Side-chain replacements in a minibinder against an Fe/B12 periplasmic-binding domain-containing protein

The target was an Fe/B12 periplasmic-binding domain-containing protein from an Acidobacteriota bacterium.

Target sequence: MLIARVVVETLPGQVRIVADRMALLSGMGSLCTESDHRLIADWKVPSTGTTEGISEVLQAMNPEIVVVYPTLVSEED

Starting binder sequence: SEFEKKANFTIFLMENAIIFIGNVTMPASIIKMADKVKRVRNKYKKRAKETDDPESEELRKLLKEQERLLKELLKAIKDYMKKHPDKVHPKKNQ

The predicted pose of the binder on its target:
Amino acid sequence: MLIARVVVETLPGQVRIVADRMALLSGMGSLCTESDHRLIADWKVPSTGTTEGISEVLQAMNPEIVVVYPTLVSEED
Amino acid sequence: SEFEKKANFTIFLMENAIIFIGNVTMPASIIKMADKVKRVRNKYKKRAKETDDPESEELRKLLKEQERLLKELLKAIKDYMKKHPDKVHPKKNQ
Repeated sequence: MLIARVVVETLPGQVRIVADRMALLSGMGSLCTESDHRLIADWKVPSTGTTEGISEVLQAMNPEIVVVYPTLVSEED
Repeated sequence: SEFEKKANFTIFLMENAIIFIGNVTMPASIIKMADKVKRVRNKYKKRAKETDDPESEELRKLLKEQERLLKELLKAIKDYMKKHPDKVHPKKNQ
């Protein structure tokens, strides 16, 4: 498994609904809202995961997302 | 194998789409698509355990079907969410 650190920028005032939807997902961890339009989350994903697939799924579920900045980081086994 | 690696991520994405659909209000058409996704995922997992060839033509066809269904499901979700963004909240009352 890897950690995908995702920085998500949303339309103003929409961060909470996006965070609530993201919190439903399996493997979703440390979810922190930084402002009314930005959050950071650590999403535990299969080691075969891609940043493109992660971004695509999040954006499909959340039309309020303007951009996703995913970074794959290794997790301690 | 490369097919097994790609299948693992595809299944992960499919499972999270199913979780999302089950925890928000979605139209019957999307729920039916999710049920079909579950069936193909389960068939793939069963056949992968039964075969000694992880790159068999049957598994290749099942993987392509899963990828196609996932794309269709995500597009349907995206289109619905664009039309009803203020109405789609988690159902966490129970």

All structures and binding outcomes described here were predicted by computation, and none was measured.

(1) The first candidate changed phenylalanine 20 to asparagine in binder helix 1, where the ring had rested against target Arg21 and Met61. It was predicted to fall far short of the starting design, which remained the template, the best design so far. No reliable bound arrangement emerged, so new contacts could not be described. A small polar amide probably could not substitute for the ring's broad nonpolar surface.

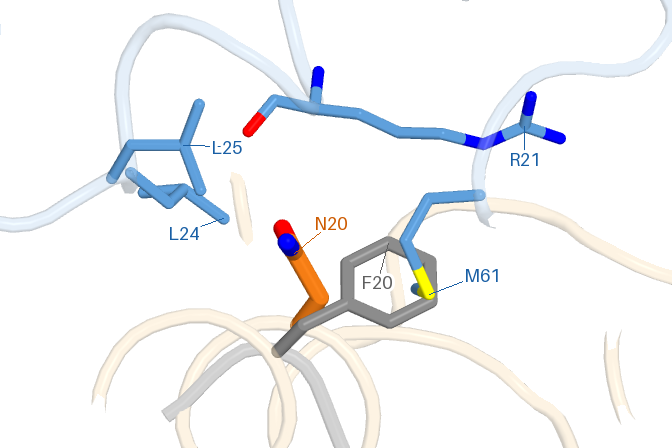
Phenylalanine 20 to asparagine, with the old side chain gray, the new one orange, and target Arg21, Leu24, Leu25 and Met61 blue. In every panel, a dashed line is a polar contact in that particular model; some don't hold up in repeat predictions, and the text doesn't count them.

(2) The replacement of proline 90 to isoleucine altered a binder loop residue that touched target Asp20 and Leu24. In the predictions, this variant seemed to bind more strongly, and it became the template. Ile90 kept both partners and reached target Arg21, although the backbone hydrogen bonds linking binder Pro85 and Val88 to Arg21 disappeared, as did the contact of binder His89 with target Ile17. The larger hydrophobic group, or release from proline's backbone constraint, may have let the loop settle more favorably.

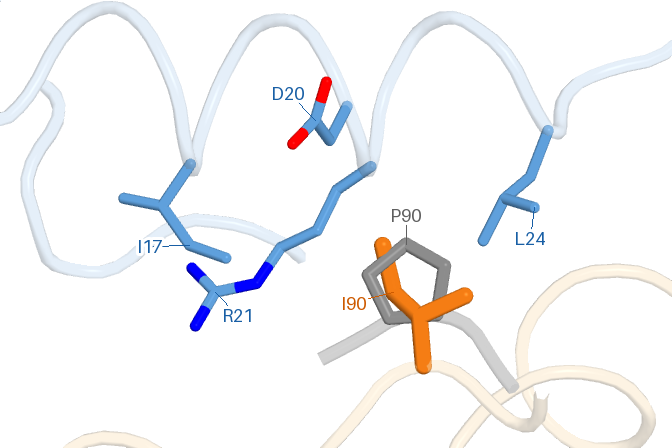
Proline 90 to isoleucine, beside target Ile17, Asp20, Arg21 and Leu24.

(3) This candidate combined phenylalanine 9 to methionine in helix 1 with leucine 74 to isoleucine in helix 3. Phe9 had covered target Thr48, Gly49, Thr50, Gly53 and Ile54, and Leu74 had met target Glu56, Val57 and Ala60. The computed outcome was a more stable complex, and both replacements entered the template. Met9 lay against target Pro46, Thr48 and Ile54, while Ile74 retained only Val57. Binder Lys5 lost its hold on target Thr48, and binder Lys71 its salt bridge with target Glu56. Flexible methionine may have fitted better, but the thinner contacts did not explain the gain, and neither replacement could be credited alone.

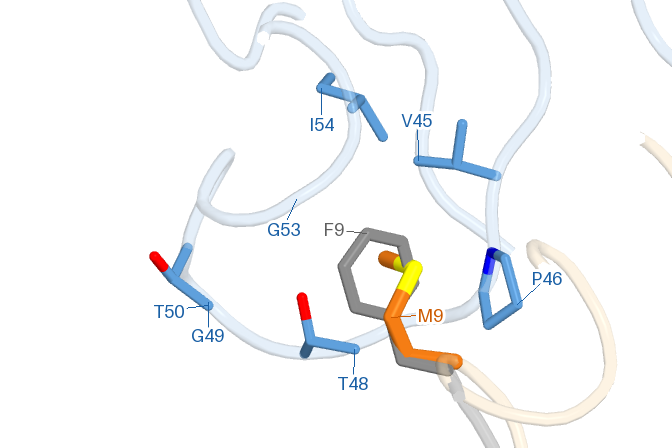
Phenylalanine 9 to methionine, among target residues including Pro46, Thr48, Thr50 and Ile54.

(4) Asparagine 8 to glutamine lengthened a helix 1 side chain that only grazed target Pro46. When assessed, the binder was predicted to perform like the template, which was kept. Gln8 remained just as marginal; elsewhere, binder Lys5 regained target Thr48 and binder Asn16 lost its packing against target Ser26. Position 8 probably lay too near the edge for the extra length to matter.

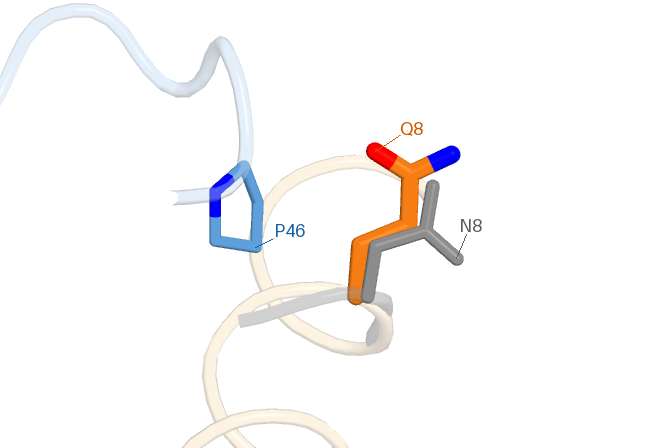
Asparagine 8 to glutamine, near target Pro46.

(5) Phenylalanine 20 to leucine was paired with isoleucine 74 to histidine. Phe20 had contacted target Arg21 and Met61, and Ile74 target Val57. The modelled variant appeared to bind far less strongly than the template and was set aside. Those contacts nevertheless survived, and His74 added target Ala60, although binder Met9 lost target Ile54. Removing the aromatic face at position 20 or putting a polar ring against nonpolar residues could each have been costly.

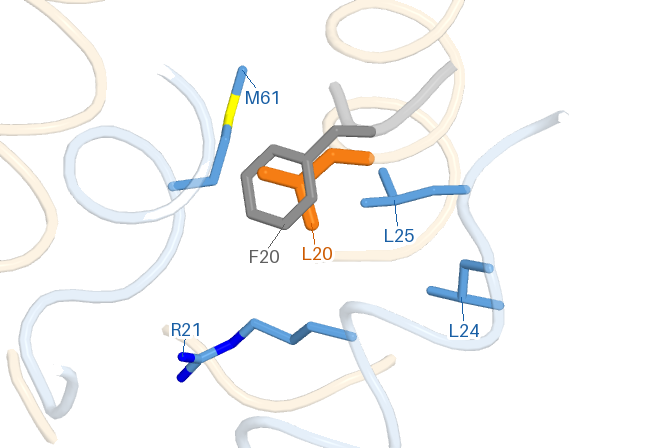
Phenylalanine 20 to leucine, beside target Arg21, Leu24, Leu25 and Met61.

(6) The next candidate changed lysine 5 to tyrosine and phenylalanine 12 to valine, both in helix 1. Lys5 had brushed target Ser47, while Phe12 had lain against target Trp43, Val45 and Pro46. The predicted outcome was a greatly destabilized complex, so the template stood. Tyr5 settled against Ser47, but Val12 reached only Pro46. Valine was probably too short to span the target's strand residues, though tyrosine's effect could not be separated.

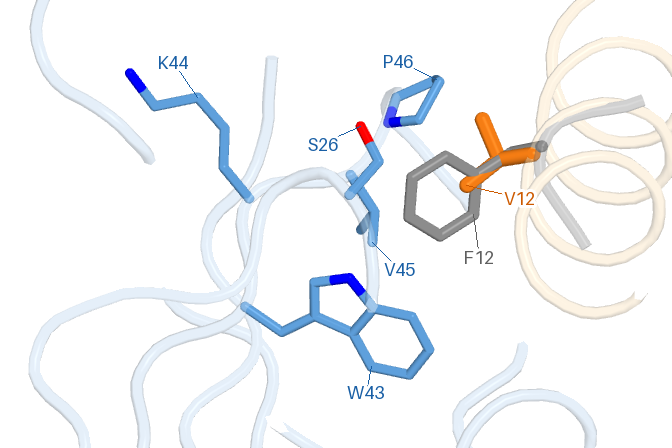
Phenylalanine 12 to valine, facing target residues including Trp43, Val45 and Pro46.

(7) Phenylalanine 12 to leucine was then made alone, at the same contact with target Trp43, Val45 and Pro46. The binder was predicted to underperform the template by a wide margin and was dropped. Leu12 held Val45 and Pro46 but, like valine, missed Trp43. Hydrophobicity alone therefore seemed insufficient: the position probably needed an aromatic ring's reach and flat surface to engage the tryptophan.

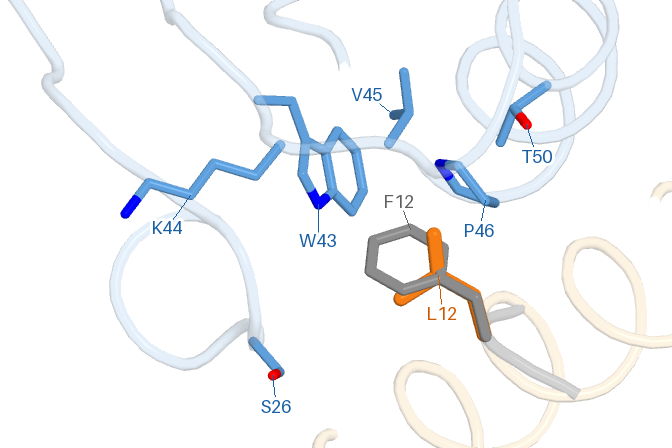
Phenylalanine 12 to leucine, facing target residues including Trp43, Val45 and Pro46.

(8) Asparagine 23 to isoleucine placed a nonpolar group where helix 1 met target Leu24. This variant seemed to bind less strongly in the predictions, and the template was retained. Ile23 still touched Leu24, binder Lys5 gained target Thr48, and binder Met81 lost target Arg21. The local contact did not explain the decline, but a partly exposed position might favor a polar side chain even beside a leucine.

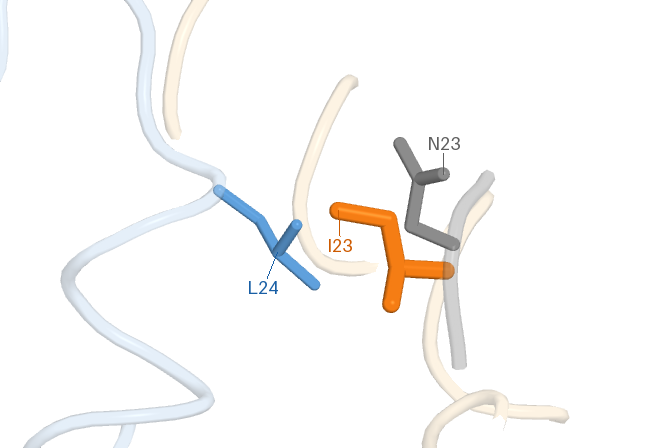
Asparagine 23 to isoleucine, next to target Leu24.

(9) Phenylalanine 20 to tryptophan enlarged the ring that faced target Arg21 and Met61. The computed stability of the complex was essentially unchanged, and the template kept Phe20. Trp20 preserved both contacts, added target Leu24 and Leu25, and formed a hydrogen bond to the Arg21 backbone. Binder Met9, however, lost target Pro46 and Ile54. The site apparently accepted a larger aromatic group, with local gains perhaps offset farther along the helix.

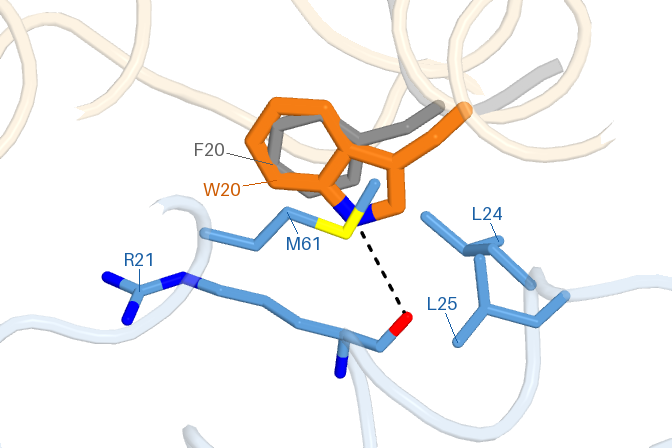
Phenylalanine 20 to tryptophan, beside target Arg21, Leu24, Leu25 and Met61.

(10) Three helix 1 replacements came together: glutamate 4 to glutamine, asparagine 8 to glutamate and asparagine 16 to glutamine. Glu4 had no lasting target contact, and Asn8 skimmed target Pro46. Asn16 touched target Leu25 and Ser26 and formed a hydrogen bond to the Ser26 backbone. The candidate was predicted to outperform the template and took its place. Positions 4 and 8 stayed peripheral, whereas Gln16 kept the earlier interactions and reached target Trp43; binder Lys5 also regained target Thr48. The longer amide plausibly added packing without sacrificing the hydrogen bond, but its contribution was not isolated.

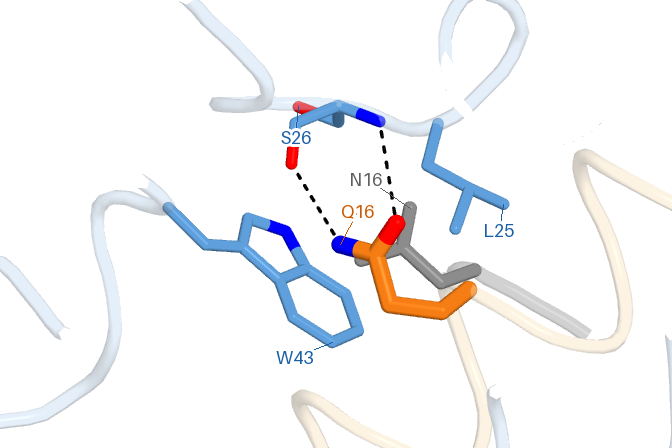
Asparagine 16 to glutamine, with target Leu25, Ser26 and Trp43.

(11) Phenylalanine 12 to tryptophan altered the ring lying on target Trp43, Val45 and Pro46. The variant appeared, by computation, to bind about as strongly as the new template and was not adopted. Trp12 kept these partners and added target Ile54, while binder Gln16 lost target Leu25. Set beside the valine and leucine results, this suggested that an aromatic ring reaching Trp43 mattered more than further bulk.

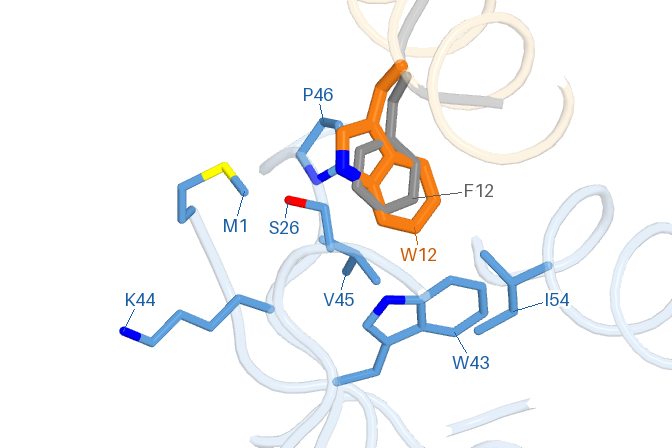
Phenylalanine 12 to tryptophan, among target residues including Trp43, Val45, Pro46 and Ile54.

(12) Isoleucine 19 to glutamine changed a helix 1 residue in faint contact with target Leu24, Leu25 and Ser26. The replacement left predicted stability about the same, and the template stayed. Gln19 formed a hydrogen bond to the Leu24 backbone, binder Phe20 gained target Leu24, and binder Ile77 gained target Met61. The new bond may merely have repaid the cost of taking its polar groups out of water.

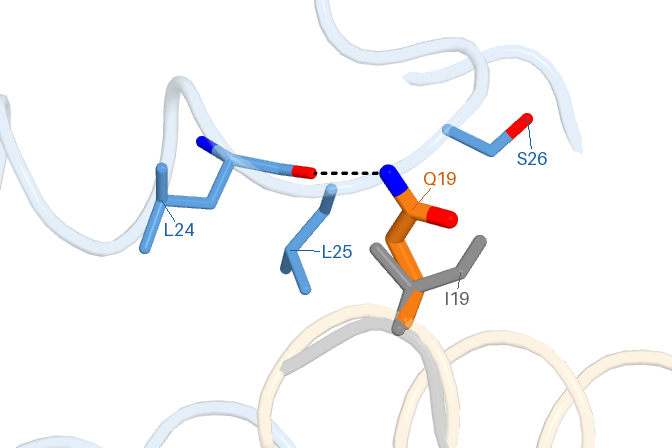
Isoleucine 19 to glutamine, near target Leu24, Leu25 and Ser26.

(13) Glutamine 16 to phenylalanine exchanged the amide that contacted target Leu25, Ser26 and Trp43 and bonded to the Ser26 backbone. On assessment, predicted performance fell far below that of the template, which kept Gln16. Phe16 touched target Leu25, Trp43 and Val57 but lost Ser26 and the hydrogen bond. Binder Phe12, Leu13 and Ile74 also lost target Trp43, Val57 and Glu56, respectively. The ring probably both removed a polar anchor and crowded its neighbors.

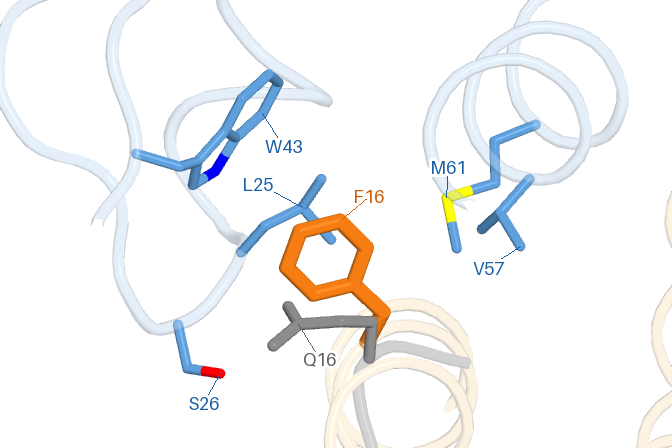
Glutamine 16 to phenylalanine, with target Leu25, Ser26, Trp43, Val57 and Met61.

(14) This candidate carried phenylalanine 20 to methionine, asparagine 23 to phenylalanine and, in helix 3, lysine 82 to leucine. Phe20 had met target Arg21 and Met61, Asn23 had met target Leu24, and Lys82 had grazed target Pro63. Modelled binding seemed much weaker than the template's, and none of the replacements was kept. Met20 and Phe23 retained their partners and Leu82 closed onto Pro63, so the contacts did not account for the loss. The missing ring at position 20 and lost polarity at position 23 were both plausible causes.

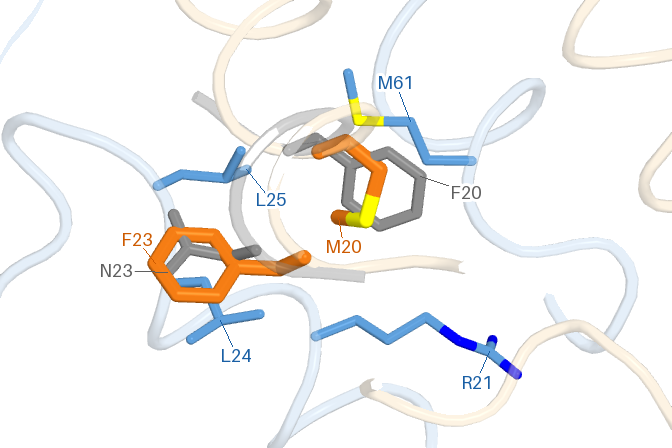
Phenylalanine 20 to methionine and asparagine 23 to phenylalanine, beside target Arg21, Leu24, Leu25 and Met61.

(15) Glutamate 8 to lysine was combined with methionine 9 to leucine. Glu8 had skirted target Pro46, and Met9 had rested on target Pro46, Thr48 and Ile54. The predicted outcome was a complex of similar stability, leaving the template in place. Lys8 stayed peripheral, and Leu9 made only glancing contact with target Pro46, Thr48, Thr50 and Glu52. Unless the effects cancelled, neither the charge at position 8 nor close packing at position 9 seemed critical.

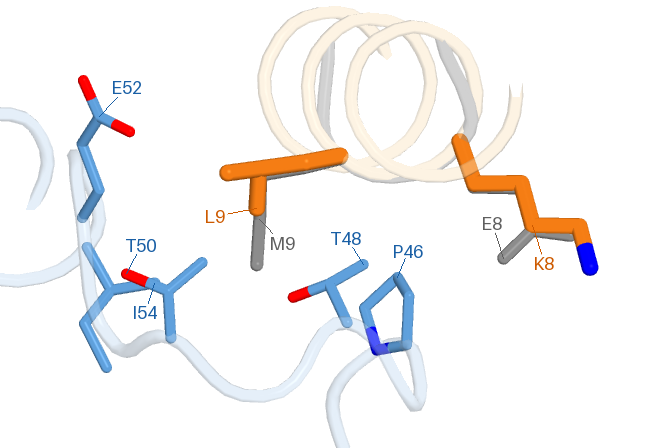
Methionine 9 to leucine and glutamate 8 to lysine, near target Pro46, Thr48, Thr50, Glu52 and Ile54.

(16) Isoleucine 77 to leucine moved the branch point of a helix 3 side chain that lightly touched target Ala60 and Met61. The binder was expected to perform like the template, which was retained. Leu77 touched the same residues just as lightly, and binder Phe20 gained target Leu24. So loose a contact probably could not distinguish the two isomers.

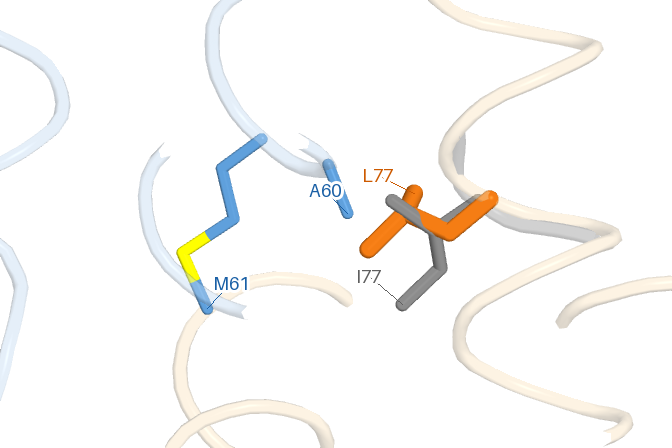
Isoleucine 77 to leucine, near target Ala60 and Met61.

(17) Asparagine 23 to lysine came with two binder loop replacements, aspartate 52 to glutamate and histidine 89 to lysine. Only Asn23 had consistently touched the target, at Leu24. The variant seemed to match the template in predicted binding and was not carried forward. Lys23 lay against Leu24 and formed a hydrogen bond to its backbone, while both loop residues stayed unengaged. Lysine's polar tip may explain why it was tolerated where isoleucine was not.

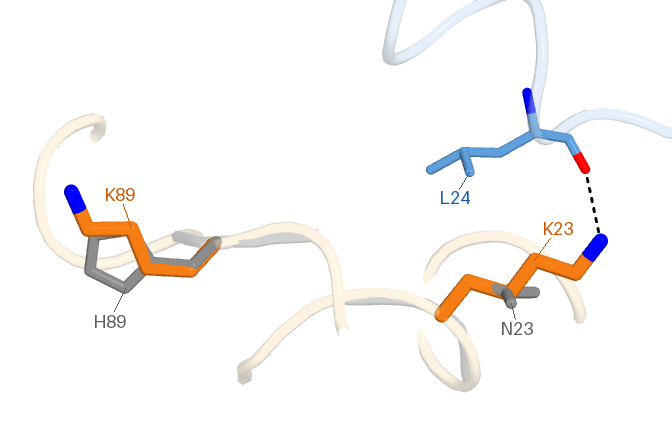
Asparagine 23 to lysine and histidine 89 to lysine, shown with target Leu24.

(18) Phenylalanine 20 to proline again altered the helix 1 contact with target Arg21 and Met61. The computed outcome was a large destabilization relative to the template, and the candidate was discarded. Pro20 reached only Met61, and binder Lys5, Gln16 and Ile74 lost target Thr48, Leu25 and Glu56, respectively. Proline lacks both an aromatic surface and a backbone amide hydrogen, so it probably weakened local packing and distorted the helix.

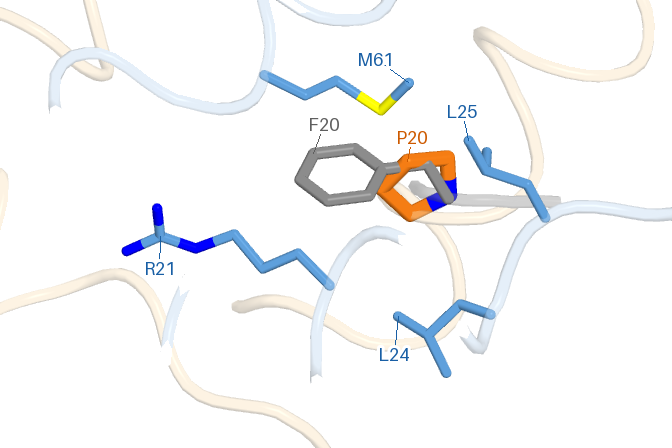
Phenylalanine 20 to proline, beside target Arg21, Leu24, Leu25 and Met61.

The best design overall was candidate 10, which carried Gln4, Glu8, Met9, Gln16, Ile74 and Ile90 and was predicted to bind far better than the starting design, with a confidently modelled interface.

Final binder sequence: SEFQKKAEMTIFLMEQAIIFIGNVTMPASIIKMADKVKRVRNKYKKRAKETDDPESEELRKLLKEQERLLKELIKAIKDYMKKHPDKVHIKKNQ

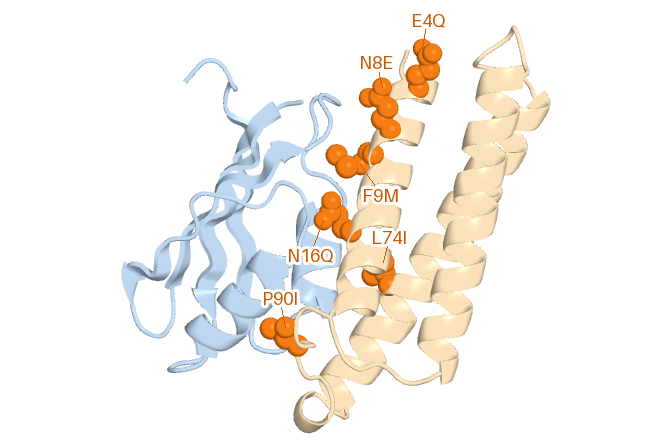
The final complex, with the target pale blue, the binder pale orange, and side chains that differ from the start as orange spheres.

The predictions favored an interface centered on binder positions 12, 16 and 20 of helix 1. They preferred phenylalanine or tryptophan both at position 12, against target Trp43, Val45 and Pro46, and at position 20, against target Arg21 and Met61. Between these, they favored an amide at position 16 bonded to the backbone of target Ser26, with glutamine also reaching Trp43. Isoleucine was preferred to proline at loop position 90, beside target Asp20 and Leu24, and polar side chains suited position 23. Binder Met9, Leu13, Ile74 and Met81 supplied further nonpolar packing, although their individual contributions were not established. The predictions argued against nonaromatic residues at positions 12 and 20, including proline within the helix at 20, against phenylalanine at 16, and against hydrophobic replacements at 23.